Target, an Xcc1710-like domain-containing protein from a Gammaproteobacteria bacterium: MKFTLESSSRVNLIRAYSAAEVRVGEQSVRRSCIVTADALITDWEPLSFAEFSAAHLEPLLALQPELVLLGTGPTQRFPSAALRSAFTARGVGLEAMDLGAACRTFNILVQEERRVAAALFFI

Starting nanobody (VHH), numbered sequentially along the chain: EVQLVESGGGLVQAGGSLRLFCAASGFTFSDDVDAWLRQAPGKRREWVALITDSGFTIYAKSVKDRFTISRDNAKNTVSLQMNSLKPEDTAIYFCAKYYAEDGELEESWGQGTQVTVSS

Predicted starting complex, target first:
Amino acid sequence: MKFTLESSSRVNLIRAYSAAEVRVGEQSVRRSCIVTADALITDWEPLSFAEFSAAHLEPLLALQPELVLLGTGPTQRFPSAALRSAFTARGVGLEAMDLGAACRTFNILVQEERRVAAALFFI
Amino acid sequence: EVQLVESGGGLVQAGGSLRLFCAASGFTFSDDVDAWLRQAPGKRREWVALITDSGFTIYAKSVKDRFTISRDNAKNTVSLQMNSLKPEDTAIYFCAKYYAEDGELEESWGQGTQVTVSS
């Protein structure tokens, strides 16, 4: 049996994904988003990985993650040195991977580590 | 269907090494993540290491630099090399495969293999 800190069975799980959509629990999201065990943020300003910069970090870091899984769309892309440095300066781990891998990895880690956040991009 | 069988567990002295293997059989998917998890007596299950289909790996902080996950796609096997073992590594180790089927995320688990590290 899985154990959660705040309710016995209520953590966000990614149920499905495609090239243009992820389903978090019962909610479908068709744009870049941030997912944690207990939050889903769908008004996050960067719409693509190419636009993602240090200026967009506050909504993500305000959730106090220990580790960010960065889903970079259809293929793995690597964040800039500036972006990596911003995470390092805050003591936050960063792992970049394609969207599908991020979704699968999030589900593994969220059930074991509540301080993981997935920052998901489709493009 | 995917079936997973772990092997390589056993009793080892602190500071020693073990290598676990996970053999997958049945239909497998190309976009999967393989993981090792463990459960110590009286504790909840925790993840240990994972490897993506592209070969990217992530480790739990407690095992980083001591454990290495690897994947042999030709043999449909995943292994976990465990070095510098400590008594707190004592647990049942499970392999798991996380995949998408018709857009839905699914998971399959092995039965587990016991690792016991004596001081």

All structures and binding effects described here are predicted by computation, and none is measured in a laboratory.

## Mutant 1: D32L, G103L

Judge the binder carrying D32L and G103L: does predicted binding to the target drop?

Result: Yes, it drops. Binder D32 in CDR1 only grazes target R104, while G103 in CDR3 makes a backbone-to-backbone hydrogen bond with target Y17. The mutant cannot be placed reliably on the target. Leucine may prevent a backbone shape that glycine allows, but either edit could be responsible. The starting sequence remains the working design.

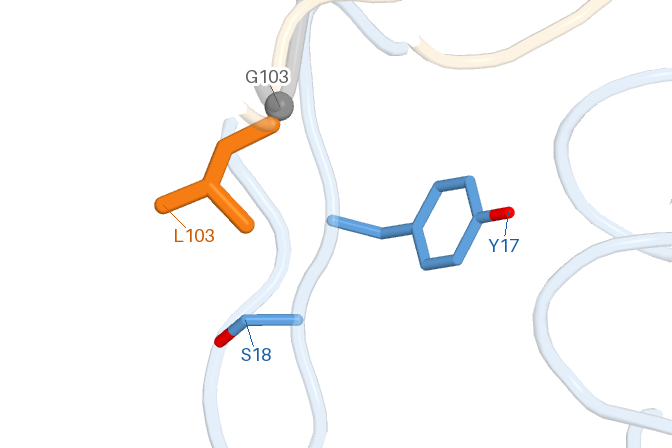
G103L near target Y17 and S18, with the old residue gray, the new one orange and target residues blue. Dashes in these pictures mark polar contacts in a single prediction; some don't hold up in repeat predictions, and the text doesn't count them.

## Mutant 2: L105F

Is L105F predicted to disrupt the binder's association with the target?

Result: Yes, modelled association is disrupted. L105 in CDR3 pairs its backbone with target R15 and nestles among target R15, A16, Y17, C103 and R104. Phenylalanine yields no dependable bound structure, perhaps because its ring is too large for that space. Leucine stays.

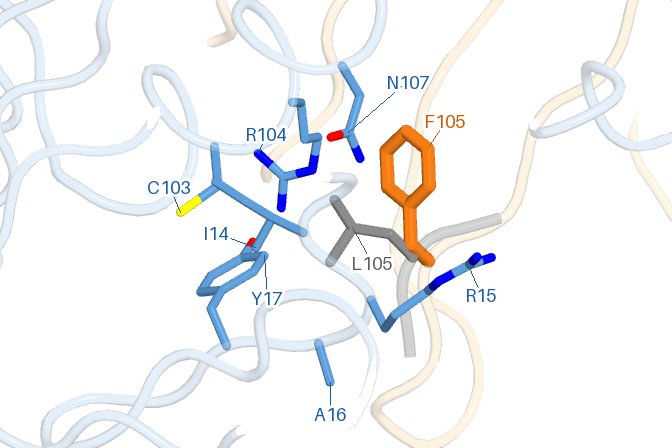
L105F among target R15, Y17, C103 and R104.

## Mutant 3: D32S, I58R

Is the D32S, I58R mutant predicted to bind the target more tightly than the working design?

Result: Yes, tighter binding is predicted. In CDR2, I58 merely rests against target E95. Arginine forms a salt bridge with that glutamate and lies against target L67, although it approaches the like charge of target R114. Binder S32, like the aspartate before it, hardly reaches target R104. The charge pair is a plausible cause, but the edits are not tested separately. Both carry forward.

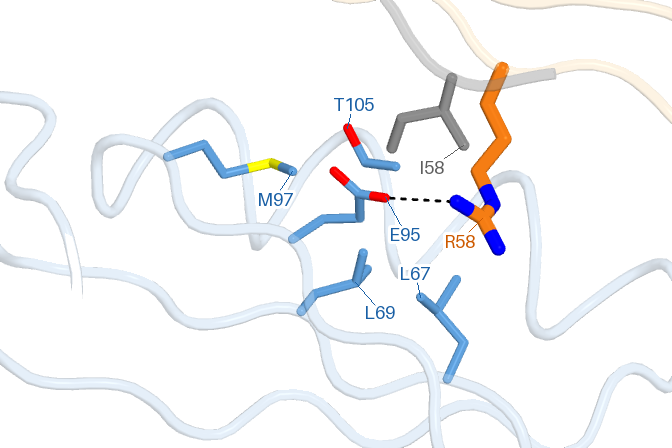
I58R beside target L67 and E95.

## Mutant 4: R58L, E107W

Compare the R58L, E107W mutant with the working design: which is predicted to bind more tightly?

Result: The working design, by a large computed margin. Binder L58 touches target L109 but gives up the E95 salt bridge and L67 contact. In CDR3, W107 meets target L5 and I108, replacing a backbone hydrogen bond to target F3. Binder Y98 gains contacts with target R104 and N107, while binder D31 loses its bond to target R104. The new packing apparently cannot repay the lost polar interactions. Neither edit is kept.

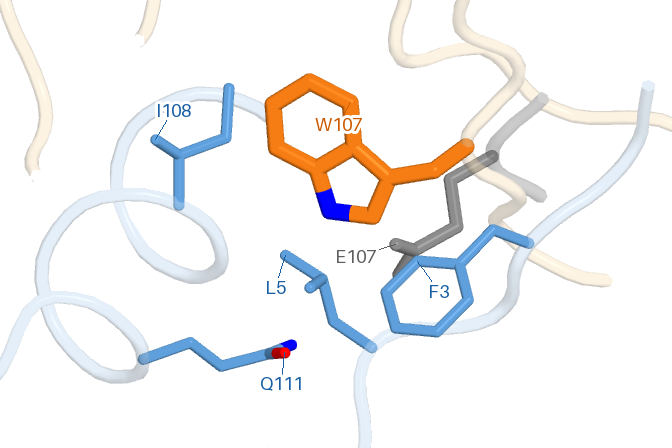
E107W near target F3, L5 and I108.

## Mutant 5: E104R, S108M

Might the E104R, S108M mutant be expected to bind more poorly?

Result: No; binding should be similar. Reversing the charge at binder position 104 removes a salt bridge to target R23, and the bridge from binder R44 to target E113 also disappears. Binder position 108 only brushes target M1 and K2 with either side chain. These salt bridges may contribute little, as is common when water competes for the charges. The working design is unchanged.

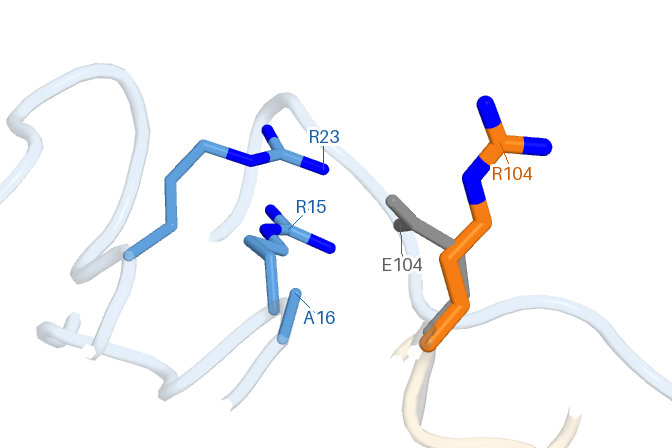
E104R near target R15, A16 and R23.

## Mutant 6: D53E, E106F

Judge the D53E, E106F mutant: does predicted binding drop?

Result: No, it holds steady. Binder D53 in CDR2 sits near the like charge of target D98, whereas E53 finds no lasting partner. F106 in CDR3 keeps contact with target K2 and adds T4. Binder R58 reaches target L109, moves clear of target R114 and replaces binder R44 as the partner of target E113. These rearrangements bring no evident net benefit, and neither edit is kept.

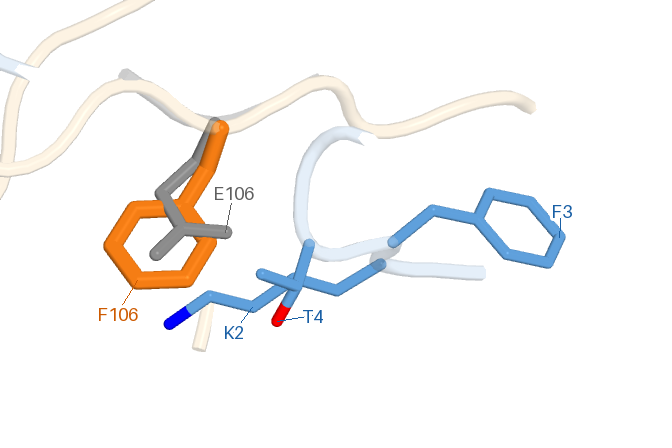
E106F alongside target K2, F3 and T4.

## Mutant 7: L105W

Does L105W disrupt the modelled association with the target?

Result: Yes, severe disruption is predicted. Binder L105 fits among target I14, R15, Y17 and R104, while the tryptophan mutant has no trustworthy placement. Together with L105F, this suggests a size limit, with the larger ring costing more. Leucine again stays.

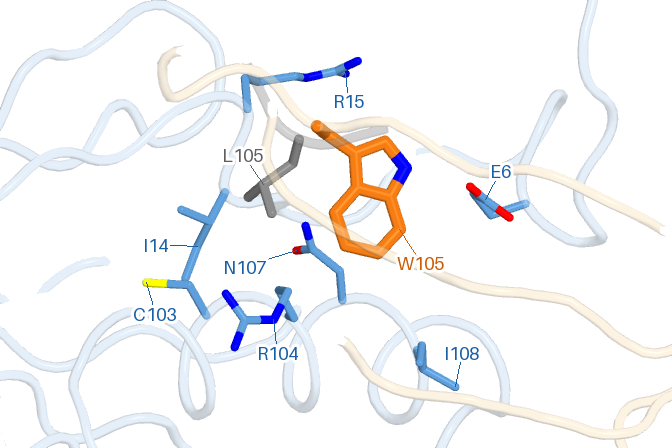
L105W among target I14, R15, R104 and N107.

## Mutant 8: F56W

Is the F56W mutant computed to bind the target more tightly than the working design?

Result: Yes, it is predicted to bind more tightly. F56 in CDR2 lies against target E95 and M97. Tryptophan keeps both contacts, extends to target L69 and hydrogen-bonds to E95. Its broader ring and NH donor probably suit this patch of mixed hydrophobic and acidic character. Elsewhere, binder R58 gains contact with target L109, and binder R44 loses its bridge to target E113. F56W joins the working design.

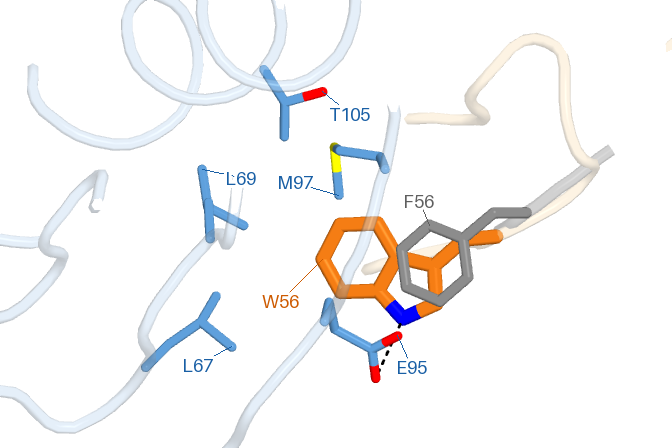
F56W beside target L69, E95 and M97.

## Mutant 9: Y98F

Compare the Y98F mutant with the working design: which should bind more tightly?

Result: Neither; they look equivalent in the prediction. Both rings at this CDR3 position lean on target I108, so the tyrosine hydroxyl appears dispensable. The binder retains Y98.

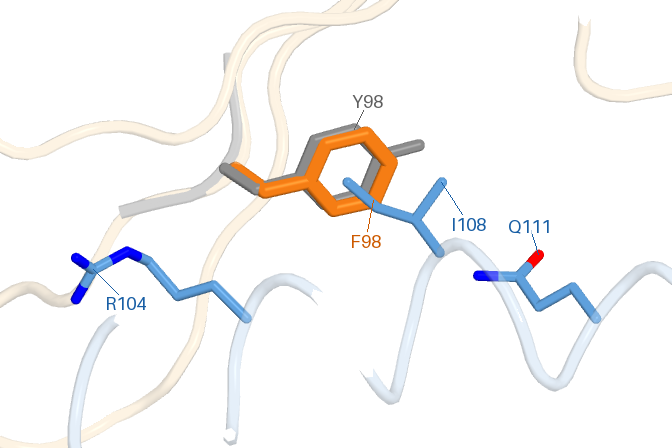
Y98F near target R104, I108 and Q111.

## Mutant 10: L105S, E107V

Might the L105S, E107V mutant be expected to bind more poorly?

Result: No; similar binding is expected. Binder S105 gives up much of leucine's packing, but touches target L5 and R15 and hydrogen-bonds to the backbone of target I14 and R15. Binder V107 loses contact with target L5, while binder E106 gains a bond to target T4. The backbone pairings with target R15 and F3 both survive, which may explain the tolerance. Neither edit carries forward.

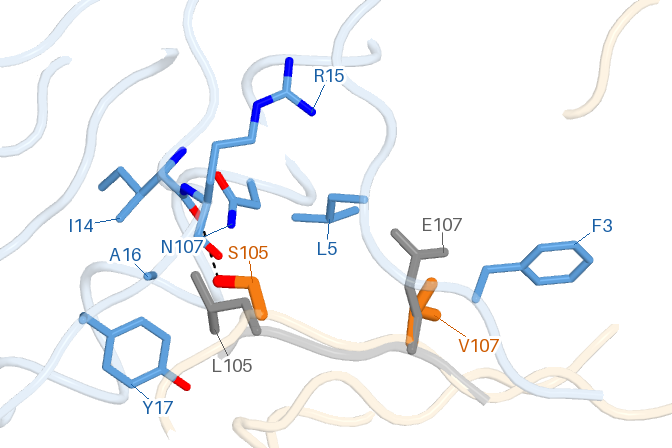
L105S and E107V near target F3, L5, I14 and R15.

## Mutant 11: W56H, Y98I

Judge the W56H, Y98I mutant: does computed binding drop?

Result: Yes, it drops sharply. Binder H56 loses tryptophan's contacts with target L69, E95 and M97 and only skims Q76. Binder I98 still meets target I108 and adds R104, and binder R58 regains a salt bridge with target E95. Uncovering the patch beneath tryptophan seems the likelier cause, though the paired edits leave that open. Both are discarded.

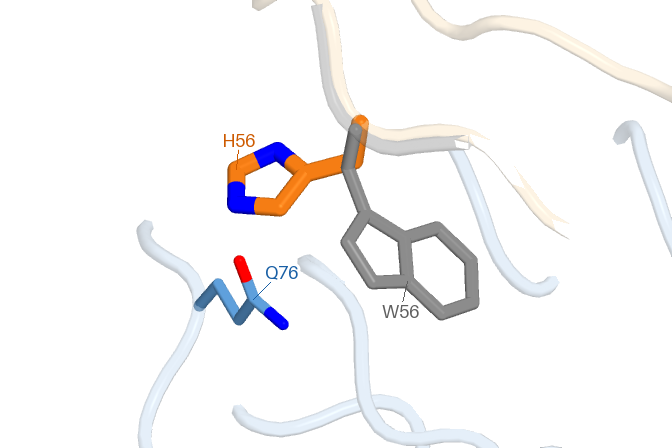
W56H near target Q76, with the old binder laid onto the new pose.

## Mutant 12: V33T, D53N

Are V33T and D53N predicted to disrupt association with the target?

Result: No, modelled association is promoted. V33 in CDR1 contacts target R104 and I108. Threonine, similar in shape but bearing a hydroxyl, keeps the I108 contact and hydrogen-bonds to target R104 and T105. Neutral N53 removes the binder's negative charge beside target D98 and bonds to both D98 and R104. This polar patch seems to favor small, uncharged hydrogen-bonding groups, though each edit's share is unknown. Both enter the working design.

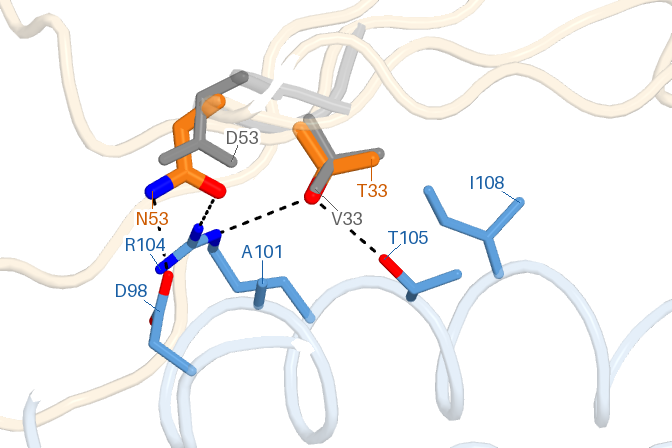
V33T and D53N facing target D98, R104, T105 and I108.

## Mutant 13: T52R, N53I

Is the T52R, N53I mutant predicted to bind more tightly than the working design?

Result: No; predicted binding is far weaker. Binder T52 scarcely meets target T105, and R52 reaches target A101, but the I53 side chain cannot hydrogen-bond to target D98 or R104. Binder T33 and L50 also lose their interactions with target T105, and binder W56 leaves target L69. The edits may unseat this part of the interface, despite a new salt bridge from binder D31 to target R104. Neither is kept.

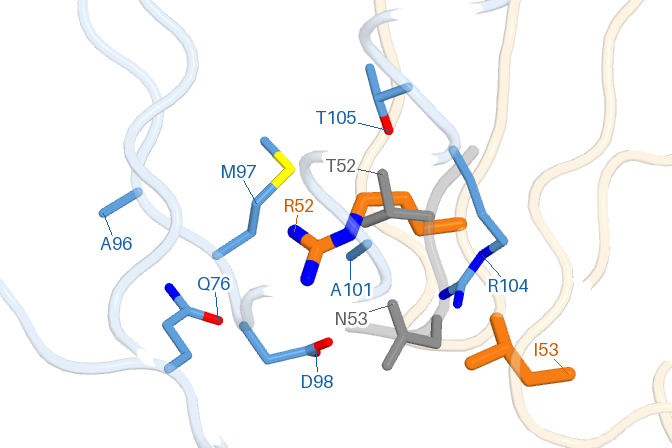
T52R and N53I near target D98, A101, R104 and T105.

## Mutant 14: S108E

Compare the S108E mutant with the working design: which is modelled to bind more tightly?

Result: Neither; their predicted binding is about equal. Binder S108 barely reaches target M1 and K2, whereas glutamate lies against both and hydrogen-bonds to their backbone. The added contacts do not explain the unchanged outcome. Serine stays.

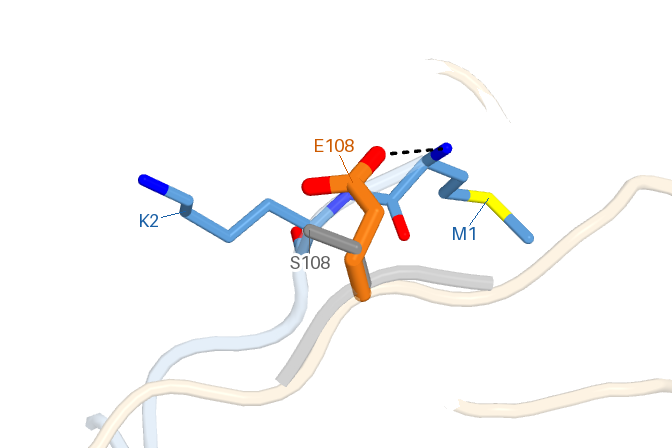
S108E beside target M1 and K2.

## Mutant 15: T33V, E106Y

Might the T33V, E106Y mutant be expected to bind more poorly?

Result: Yes, poorer binding is expected. Binder V33 touches target R104 and I108 but lacks threonine's hydrogen bonds to R104 and T105, and binder N53 loses its R104 bond too. Binder Y106 adds target T4 to its K2 contact, and binder Y98 reaches target R104. The broken hydrogen-bond network is the likelier explanation, although E106Y could contribute. Both edits are dropped.

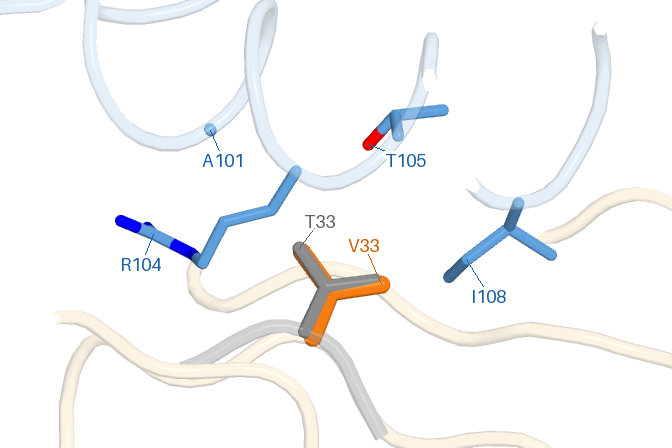
T33V facing target R104, T105 and I108.

## Mutant 16: L50F, W56S

Judge the L50F, W56S mutant: does predicted binding drop?

Result: Yes, it drops steeply. In CDR2, F50 keeps leucine's contacts with target T105 and L109 but loses I108. Binder S56 leaves target L69, E95 and M97, only grazing Q76, while binder R58 shifts from target L109 to E95. The resemblance to mutant 11 suggests that position 56 needs a large hydrophobic ring, though neither mutant isolates it. The working design stands.

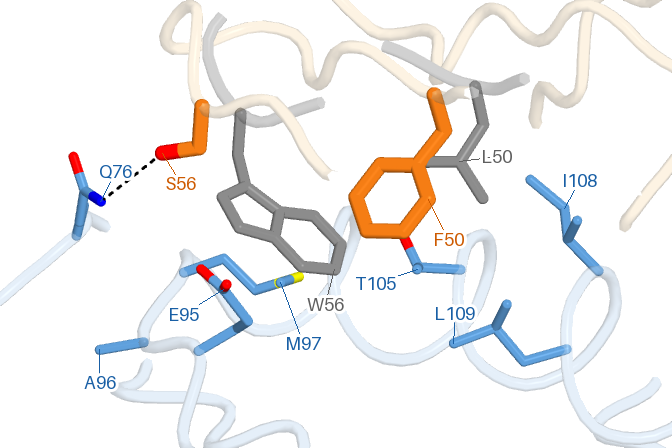
W56S and L50F near target Q76, E95, M97, T105 and L109.

## Mutant 17: E106Y, S108M

Do E106Y and S108M disrupt the computed association?

Result: No, predicted association is essentially unaffected. Binder E106 touches target K2, and binder S108 brushes target M1 and K2; neither replacement holds a steady contact. Both positions seem peripheral, and the tolerance of E106Y here points toward T33V as the liability in mutant 15. Neither edit is adopted.

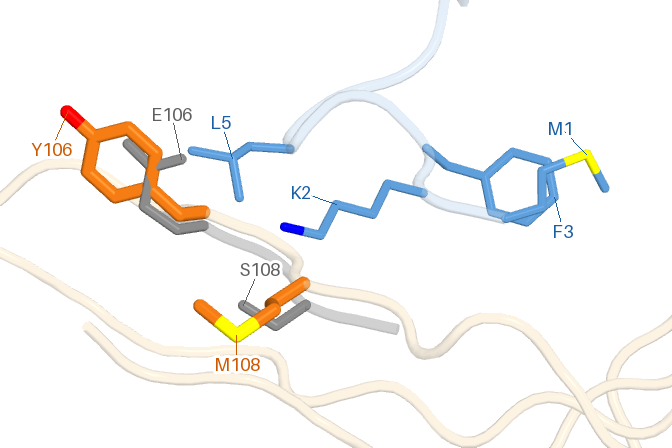
E106Y and S108M near target M1, K2 and F3.

## Mutant 18: W56F, E106S

Is the W56F, E106S mutant expected to bind more tightly than the working design?

Result: No, predicted binding is essentially unchanged. Binder F56 still covers target E95 and M97, without the L69 contact or E95 hydrogen bond, and binder S106 only skims target K2 and F3. Given mutant 8, a decline would be reasonable, and the contacts do not explain its absence. The working design is retained.

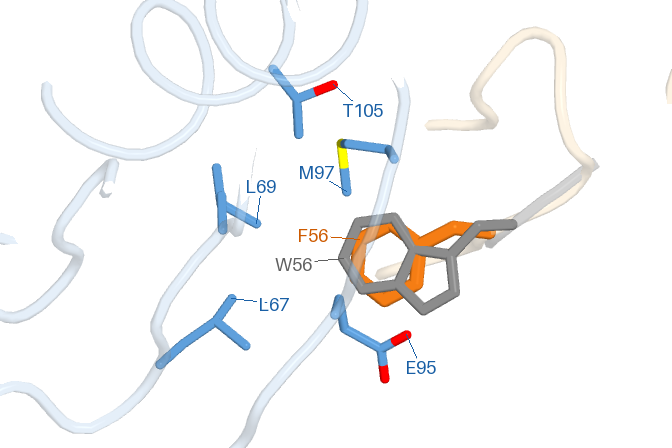
W56F beside target L69, E95 and M97.

## What the target favors

The best design is mutant 12, which carries D32S, V33T, D53N, F56W and I58R. Its interface is confidently modelled, and it is predicted to bind far better than the starting nanobody.

Final sequence: EVQLVESGGGLVQAGGSLRLFCAASGFTFSDSTDAWLRQAPGKRREWVALITNSGWTRYAKSVKDRFTISRDNAKNTVSLQMNSLKPEDTAIYFCAKYYAEDGELEESWGQGTQVTVSS

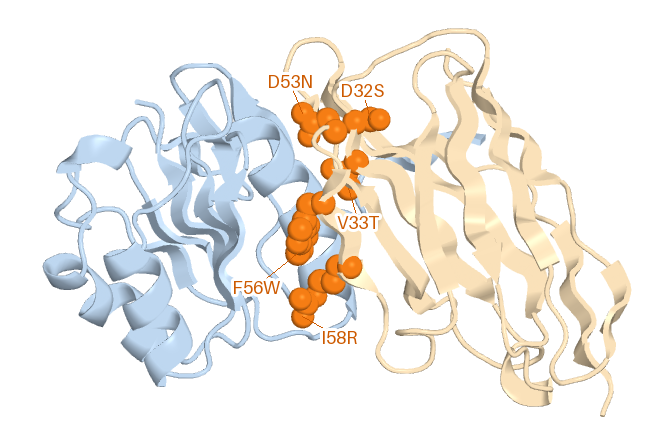
The final complex, with the target pale blue, the binder pale orange and side chains that differ from the start as orange spheres.

The predictions favor small, neutral hydrogen-bonding residues, binder T33 and N53, opposite target D98, R104 and T105. Nearby, binder W47, L50 and Y98 supply hydrophobic cover for the target helix around I108 and L109. Binder position 56 is best served by a large aromatic ring over target E95 and M97, with tryptophan ahead of phenylalanine in one comparison and level in another. Arginine is favored at binder position 58, though it is only tested in paired edits. It ends up against target L67 and L109 without its E95 salt bridge, so its reach may matter as well as its charge.

Along CDR3 and just beyond, the models favor backbone pairing of binder G103, L105, E107 and W109 with target Y17, R15, F3 and M1, respectively. Binder position 105 suits a side chain no larger than leucine, while positions 104, 106 and 108 appear tolerant of change. The predictions argue against aromatic rings at 105 and, less certainly because the edits come in pairs, against leucine at 58 or 103, tryptophan at 107, histidine or serine at 56, arginine at 52, and nonpolar side chains at 33 or 53.